Scientist: The target is a DUF982 domain-containing protein from Rhizobium: MPELSPVPIKEISAQIHGVGGYKTVHTVADLAGILMSNNWPKKAGDPFFQRAIAACLTALEVQGQGEKARKAFVDAARKAGITVLPDDAVRH

The starting nanobody, numbered sequentially along its chain, is: QVQLQESGGGLVQAGGSLRLSCAASGNLNNLFLMGWYRQAPGKERELVASIIGPRLIHYADSVKGRFTISRDNAKNTVYLQMNSLKPEDTAVYYCAADDELNVRNGKINFNDLEYWGQGTQVTVSS

Backbone model:
């Protein structure tokens, strides 16, 4: 079995499967999986992607800092045109 | 399509050292996860060491402090330096890789990697 324990994050839903196609996740490993999936539109040459995957790897290595990785993921998703909830939800 | 080729296996006395190499060729788009696995006769294949991206390294408890994984991205090669070898390290060693991370239940799944080498025999005599 893999020896990397889950690193929790506040729940996030990323629209990676088209309209209404959200994937809801609760861990940094899940964020890294989304970033490295074939559903992520552009990886090479995108500094937002690079920062997000680096933050995820750091969080997994130190077994903490999940919210820093989550923030970096949100920034990368927004750059890539991927809607994330609740972060992109309409304000008050 | 990616091809993995292991080398460096052989027969060595207990306490000795070997260095395994795994060269990747073909469509080499960002082999993000690379690792070494081993299978002894009559046992299930087990993860020995993995490297994710440029630096996230993980070892099986049975090899910590004795084995070191490293990669040379310029050569698309991953290495396993095996020191202080014991007879229980005898196995066929496989290189494996994937350009994705498969995640189940919030954990990285190190099983069912997409690309596998043919294996190299390591035999440690007492």
């Amino acid at each position: 079995m893999p020896e990397l324990s889950p690193v929790p994050i506040k729940e996030i839903s990323a629209q990676i499967h088209g309209v209404g196609g959200y994937k809801t996740v609760h861990t940094v490993a899940d964020l890294a999986g989304i970033l490295m999936s074939n559903n992520w539109p552009k990886k090479a040459g995108d500094p937002f992607f690079q920062r997000a995957i680096a933050a995820c790897l750091t969080a997994l290595e130190v077994q903490g800092q999940g919210e820093k990785a989550r923030k970096a993921f949100v920034d990368a998703a927004r750059k890539a045109g991927i809607t994330v909830l609740p972060d992109d939800a309409v304000r008050h | 399509q990616v091809q993995l080729q292991e080398s460096g296996g052989g027969l060595v006395q207990a306490g000795g050292s070997l260095r395994l190499s795994c060269a990747a060729s073909g469509n080499l788009n960002n082999l993000f996860l690379m690792g070494w696995y081993r299978q002894a006769p009559g046992k299930e294949r087990e993860l020995v060491a993995s490297i994710i991206g440029p630096r996230l390294i993980h070892y099986a408890d049975s090899v910590k402090g004795r084995f070191t994984i490293s990669r040379d991205n310029a050569k698309n090669t991953v290495y396993l330096q095996m020191n202080s070898l014991k007879p229980e390290d005898t196995a066929v060693y496989y290189c494996a890789a994937d350009d994705e991370l498969n995640v189940r239940n919030g954990k990285i799944n190190f099983n069912d990697l997409e690309y596998w080498g043919q294996g190299t025999q390591v035999t440690v005599s007492s």

Colleague: All structures and effects on binding here are computed, so treat them as plausible guesses rather than measurements.

Scientist: Does the F32N mutant retain less affinity for the target than the starting design, our first reference?

Colleague: No, it is predicted to retain about the same, so the reference stays. In CDR1, F32 rests against the target's hydrophobic M36, I53 and L57. Asparagine keeps only M36 but adds a hydrogen bond to its backbone, while the binder's R55 picks up target L57. These gains may offset the lost ring.

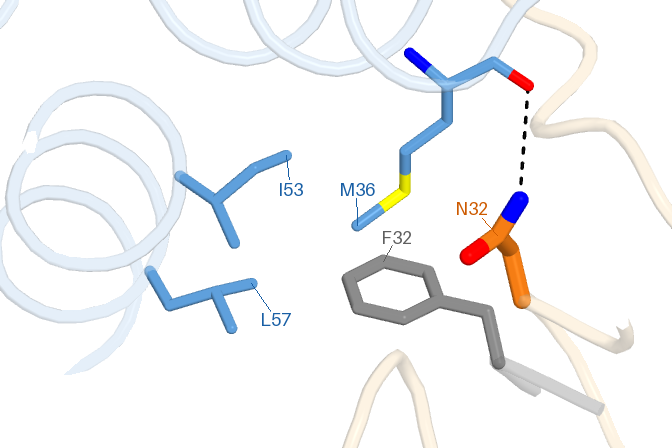
F32N beside target M36, I53 and L57, with the old side chain gray, the new one orange and target residues blue. Throughout, dashed lines are the polar contacts of just the one model drawn; the text follows the consensus of the predictions, so the two can differ.

Scientist: If we swap in Y59D and L101F, does the binder hold on any differently?

Colleague: Yes, its predicted hold weakens. Y59 in CDR2 has no stable target contact, whereas L101 in CDR3 sits against target A32. Phenylalanine may be too bulky there, but the mutant cannot be placed reliably, and either mutation could be responsible.

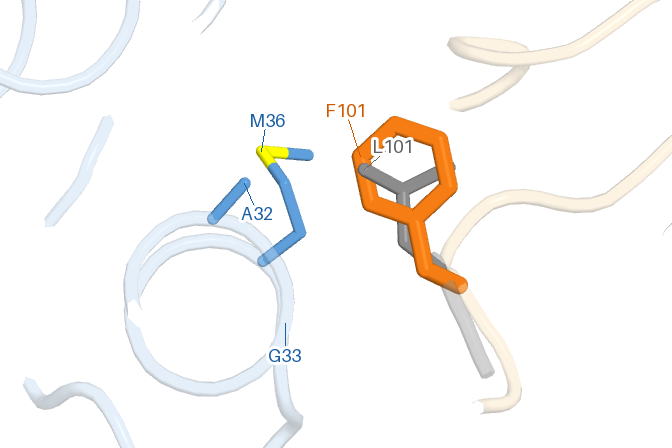
L101F overlaid on the reference pose, near target A32, G33 and M36.

Scientist: Would F32L with L56F bind less well than the reference?

Colleague: Yes, far less well, the prediction says. This alters two hydrophobic contacts: the binder's F32 with target M36, I53 and L57, and its CDR2 residue L56 with target L60 and E61. No dependable complex emerges. Both replacements are still hydrophobic, which suggests that shape matters too.

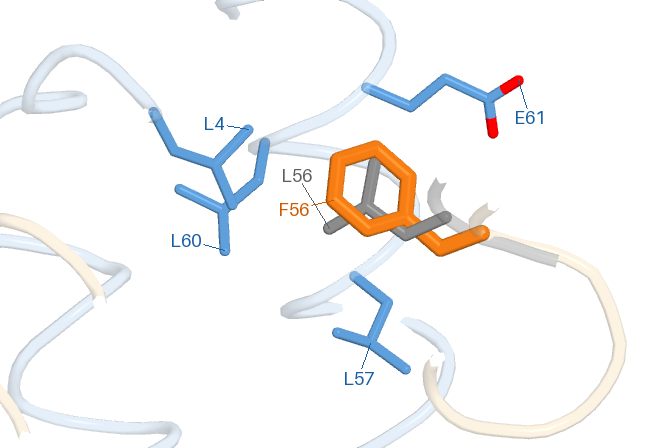
L56F with target L4, L57, L60 and E61.

Scientist: Good or bad for binding: R55K with G106W?

Colleague: Very bad, as modelled. R55 in CDR2 hydrogen-bonds to target T58 and forms a salt bridge with target E61. Lysine keeps the charge but has less reach and fewer hydrogen-bond donors. G106 in CDR3 skims target P6, T27, A29 and D30, where tryptophan may not fit. With the mutant's placement uncertain, both explanations remain open.

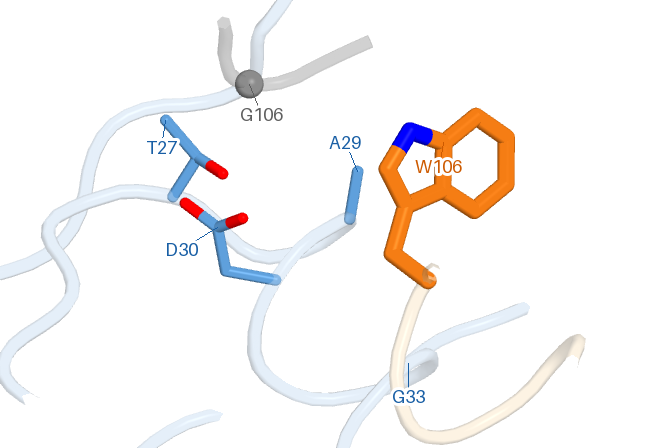
G106W overlaid on the reference pose, near target T27, A29, D30 and G33.

Scientist: Assume V103Y, N109Y and F110L are introduced. Is binding predicted to drop?

Colleague: Yes, sharply. All are in CDR3, where V103 lies against target A29 and D30, F110 meets target P2, and N109 has no consistent partner. Tyrosine might overfill the valine's space, but there is no trustworthy arrangement to check that against.

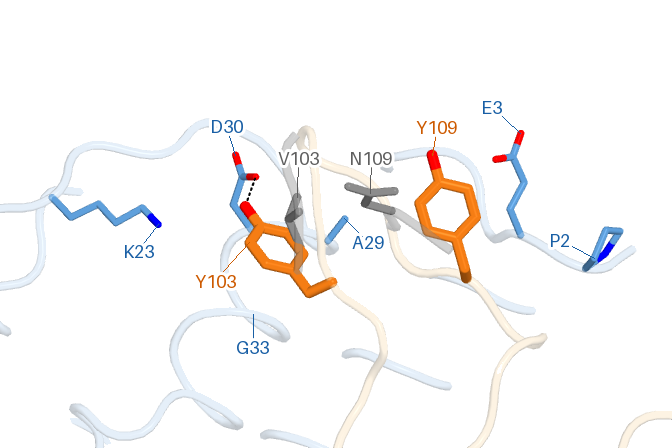
V103Y and N109Y with target P2, E3, A29 and D30.

Scientist: Suppose L56W and F110Y are present. Does this become a poorer binder?

Colleague: Yes, a much poorer one in the prediction, with no clear way of docking. Tryptophan puts a large double ring where leucine fits against target L60 and E61, and tyrosine adds a hydroxyl to the ring beside target P2. I suspect the larger size change, though the pair doesn't isolate it.

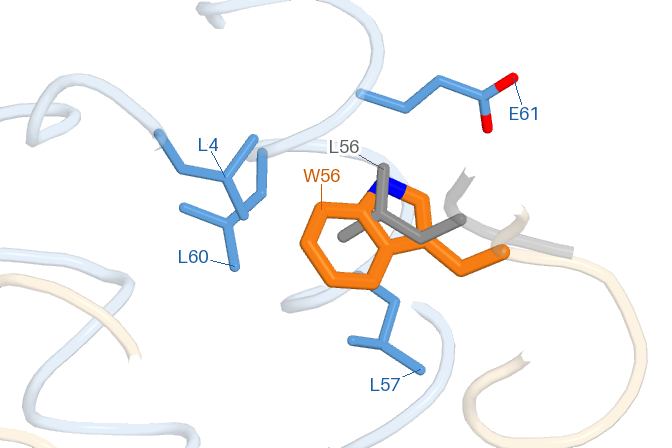
L56W with target L4, L57, L60 and E61.

Scientist: Does the mutant with L56R and N109P retain less affinity than the reference?

Colleague: Yes, its predicted affinity is far lower. Arginine could in principle pair with target E61, but it replaces a leucine that also covers the hydrophobic target L60. Proline could distort CDR3 even though N109 makes no regular contact. The complex is too uncertain to distinguish these effects.

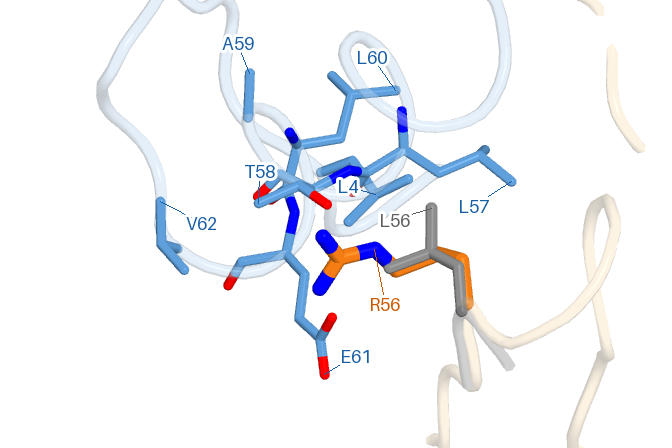
L56R overlaid on the reference pose, near target L57, T58, L60 and E61.

Scientist: If we swap in L101H alone, does the binder hold on any differently?

Colleague: Yes, it is predicted to lose much of its hold, and here a single mutation is responsible. Leucine offers target A32 a nonpolar surface, while histidine is flat and more polar. The mutant has no reliable placement, but I infer that this spot prefers an aliphatic side chain to a ring, consistent with the mutant containing L101F.

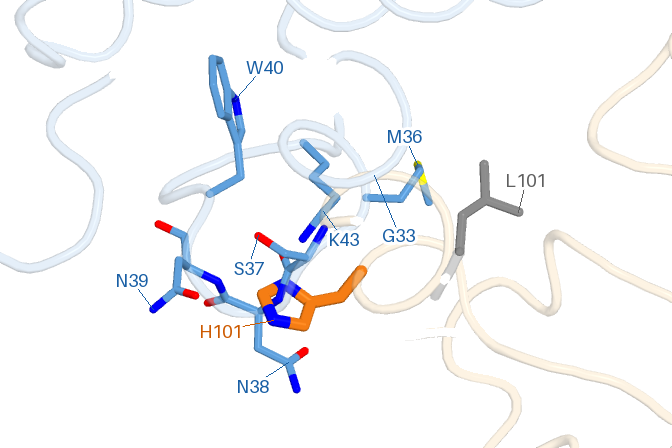
L101H overlaid on the reference pose, near target G33, M36, S37 and N38.

Scientist: Would N105T with G106I bind less well?

Colleague: Yes, it is expected to bind far less well. The binder's N105 only brushes target P6, and its G106 lies close to target P6, T27, A29 and D30. Isoleucine could crowd that approach or disturb a turn that needs glycine's flexibility. No convincing complex forms, and N105T may contribute.

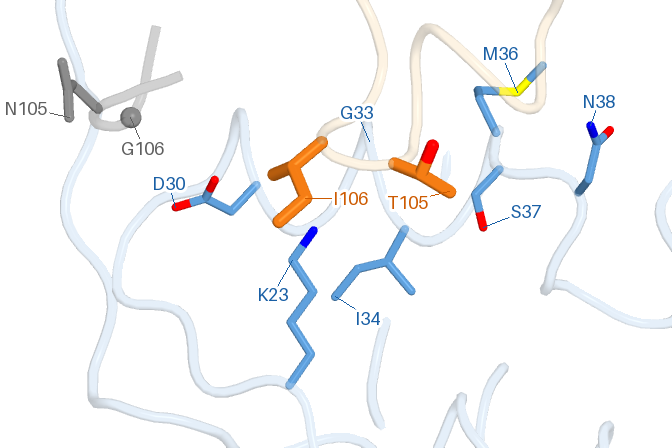
G106I and N105T overlaid on the reference pose, near target K23, D30, G33 and I34.

Scientist: Good or bad for binding: K107A?

Colleague: Neither, by prediction, so we keep the reference. In CDR3, K107 leans on target P6, while alanine only grazes it and its surroundings. Meanwhile, the binder's G106 gains a backbone hydrogen bond to target T27, and its I108 settles against target L4, perhaps making up the difference.

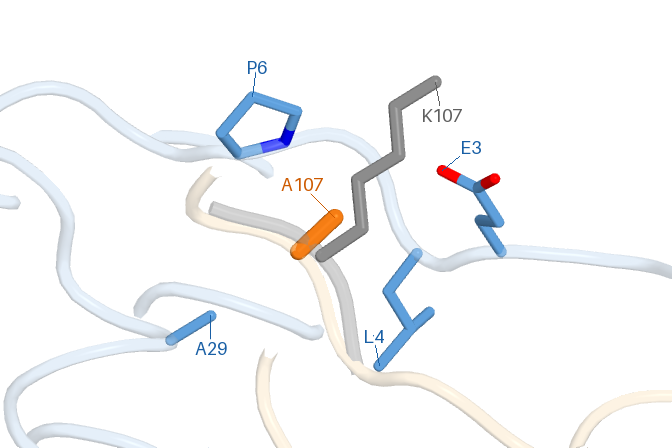
K107A with target E3, L4, P6 and A29.

Scientist: Assume G53I and I108W are introduced. Is binding predicted to drop?

Colleague: Yes, steeply. G53 in CDR2 just reaches target L57, and I108 in CDR3 lightly touches target L4, A29 and L60. Both mutations add bulk, and a light contact need not mean spare room. Crowding is only an inference, since the mutant's position is unresolved.

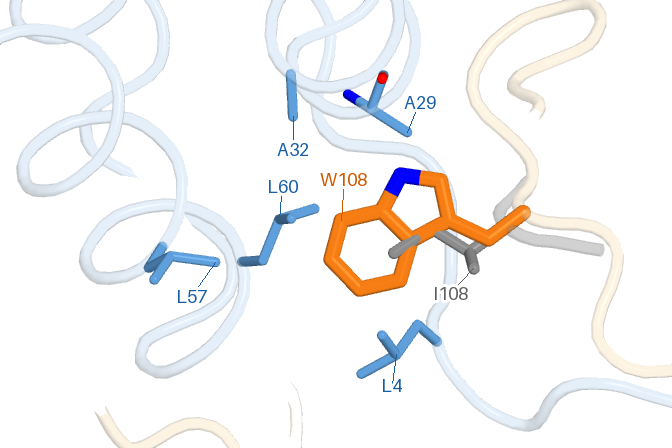
I108W overlaid on the reference pose, near target L4, A29, A32, L57 and L60.

Scientist: Suppose H58Y, Y59N and G106Y are present. Does this become a poorer binder?

Colleague: Yes, a far poorer one is predicted, without a credible bound arrangement. In CDR2, H58 has only glancing contact with target L4, and Y59 has no steady partner. Every mutant replacing the binder's G106 so far fares badly, which points toward that glycine, although it never changes alone.

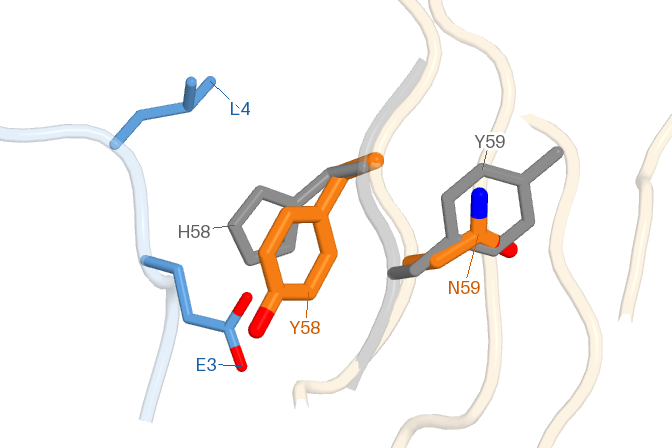
H58Y and Y59N overlaid on the reference pose, near target E3 and L4.

Scientist: Does the H58I mutant retain less affinity than the reference?

Colleague: No, it is predicted to hold more, and it becomes the reference. Where histidine scarcely reaches target L4, isoleucine nestles against both P2 and L4 in the target's N-terminal loop. A branched hydrocarbon probably suits those nonpolar side chains better than a polar ring does.

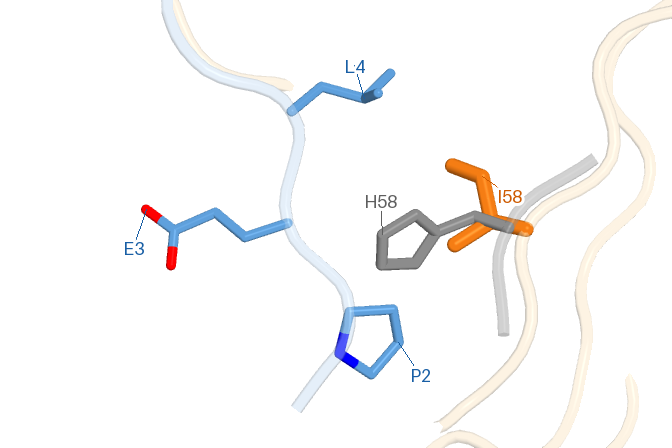
H58I with target P2, E3 and L4.

Scientist: If we add D99R, V103T and K107R, does the binder hold on any differently?

Colleague: Yes, its modelled hold improves, and all three CDR3 mutations carry forward. T103 keeps valine's shape and its contact with target A29 and D30, while adding a hydrogen bond to D30. In the H58I reference, K107 already pairs with target E3 and rests on target P6. Arginine preserves both interactions and hydrogen-bonds to the backbone of target L4.

The binder's G106 also gains a backbone hydrogen bond to target T27, while position 99 only brushes target M36 before and after. The added bonds plausibly explain the gain, but no single mutation can take the credit.

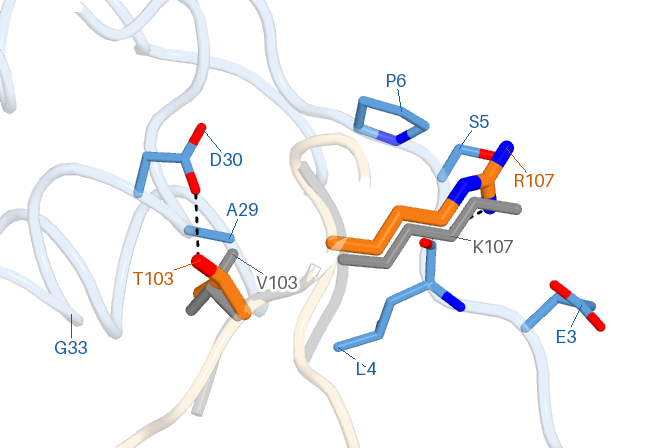
K107R and V103T with target E3, L4, P6, A29 and D30.

Scientist: Would F32Y, L56N and F110Y together bind less well than this reference?

Colleague: Yes, far less well in the prediction, and the binder shifts. Its residue 32 leaves target M36, I53 and L57 for target K43 and the backbone of A44. Its residue 56 keeps target L57 but loses L60 and E61. Binder R55 loses its salt bridge, and binder L47 and I58 come away from target P2. Position 110 has no stable contact in either design. Added polarity at the hydrophobic contacts may be what dislodges the binder.

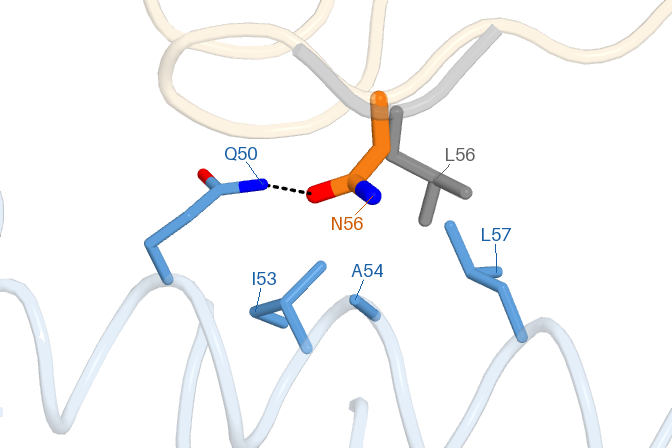
L56N with the old binder overlaid on the new pose, near target Q50, I53, A54 and L57.

Scientist: Good or bad for binding: F32N, F110L and N111D?

Colleague: Bad, as computed. Asparagine gives up F32's hydrophobic patch and merely grazes target M36, though the binder's I52 and P54 gain contact with target M36 and L57, respectively. Its residues 110 and 111 go from no steady contact to brushing target M1. F32N alone is about neutral in the starting design, so the loss may reflect the accompanying mutations or the changed background, where its hydrogen bond is absent.

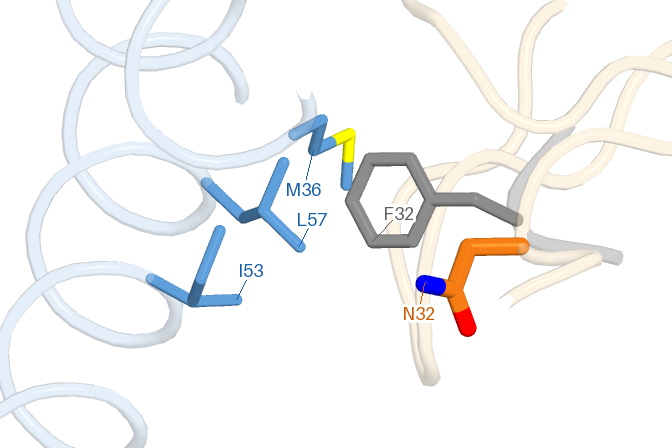
F32N with target M36, I53 and L57.

Scientist: Assume N29S and N109D are introduced. Is binding predicted to drop?

Colleague: No, it's predicted to rise, and this mutant becomes the reference. Neither position 29 in CDR1 nor position 109 in CDR3 consistently touches the target before or after, so the contacts don't explain the gain.

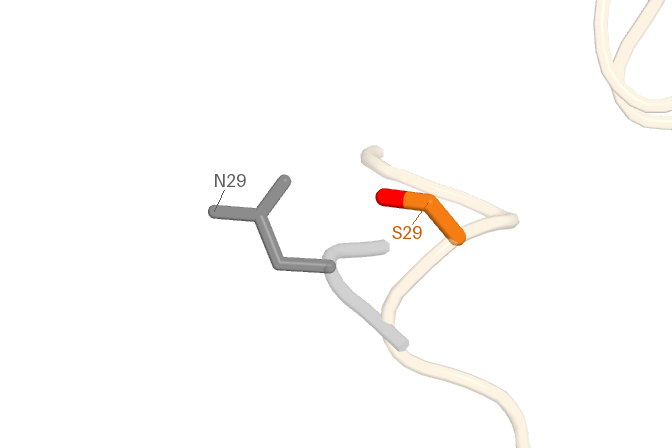
N29S with the old binder overlaid on the new pose and no target residue close enough to draw.

Scientist: Suppose G53F is present. Does this become a poorer binder?

Colleague: Yes, it is predicted to be poorer. Glycine just reaches target L57, and the new ring makes only light contact with target M36, I53 and L57. The binder's F32 trades target I53 and L57 for K43 and F49, and its E100 loses a hydrogen bond to target N38. The ring seems to displace F32 without replacing its packing.

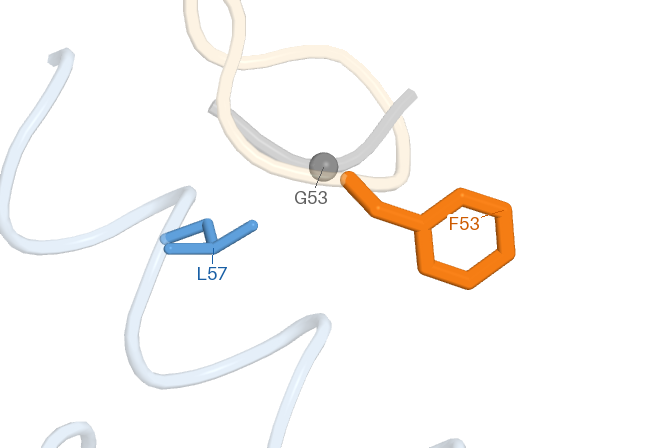
G53F beside target L57.

Scientist: Does the mutant with G53M, E100N and T103H retain less affinity than the reference?

Colleague: Yes, far less is predicted. Methionine adds bulk near target L57. Asparagine shortens and neutralizes the CDR3 residue E100, which lies against target S37 and hydrogen-bonds to the side chain and backbone of target N38. Histidine replaces the compact threonine bonded to target D30. Any of these could hurt, and the mutant cannot be positioned well enough to say which.

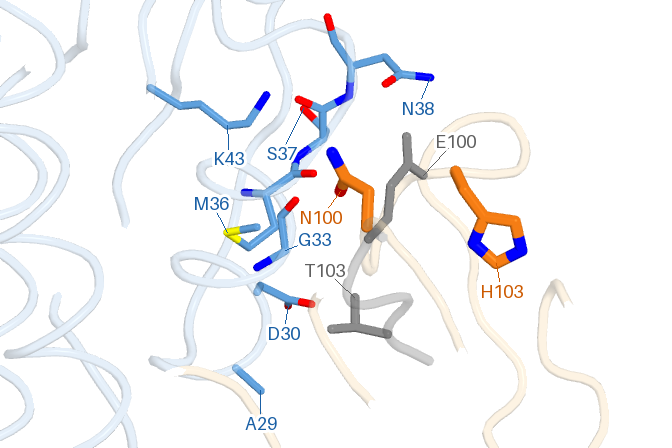
E100N and T103H overlaid on the reference pose, near target A29, D30, S37 and N38.

Scientist: Which design comes out best overall?

Colleague: The one carrying N29S, H58I, D99R, V103T, K107R and N109D. It is predicted to bind far better than the start, with a confidently modelled interface. Its sequence is: QVQLQESGGGLVQAGGSLRLSCAASGNLSNLFLMGWYRQAPGKERELVASIIGPRLIIYADSVKGRFTISRDNAKNTVYLQMNSLKPEDTAVYYCAADRELNTRNGRIDFNDLEYWGQGTQVTVSS

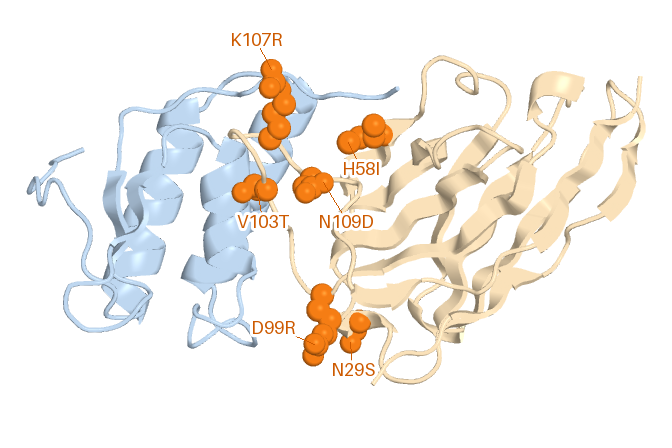
The whole final complex, with the target pale blue, the binder pale orange and side chains that differ from the start as orange spheres.

Scientist: What does this target want from a binder?

Colleague: The predictions favor well-fitted hydrophobic side chains against its helices: binder F32 on target M36, I53 and L57, binder L56 on target L60 and E61, and binder L101 near target A32 and G33. Position 32 has some latitude, since asparagine is tolerated in the starting design. Target P2 and L4 favor an aliphatic residue such as isoleucine at binder position 58, with the framework's L47 and A60 also meeting that proline.

Around these, the predictions favor matched polar partners: binder R55 for target T58 and E61, binder E100 for target N38, and the backbone of binder G106 for target T27. A small hydroxyl-bearing side chain at 103 suits target D30, and arginine at 107 suits target E3, though their benefit appears only in combination with D99R. The N29S and N109D pair is also favored, for no visible reason.

They argue most directly against histidine at binder position 101 and phenylalanine at 53. Combined mutations also suggest keeping glycine at 53 and 106, avoiding rings at 103, and avoiding aromatic or polar replacements for the binder's L56.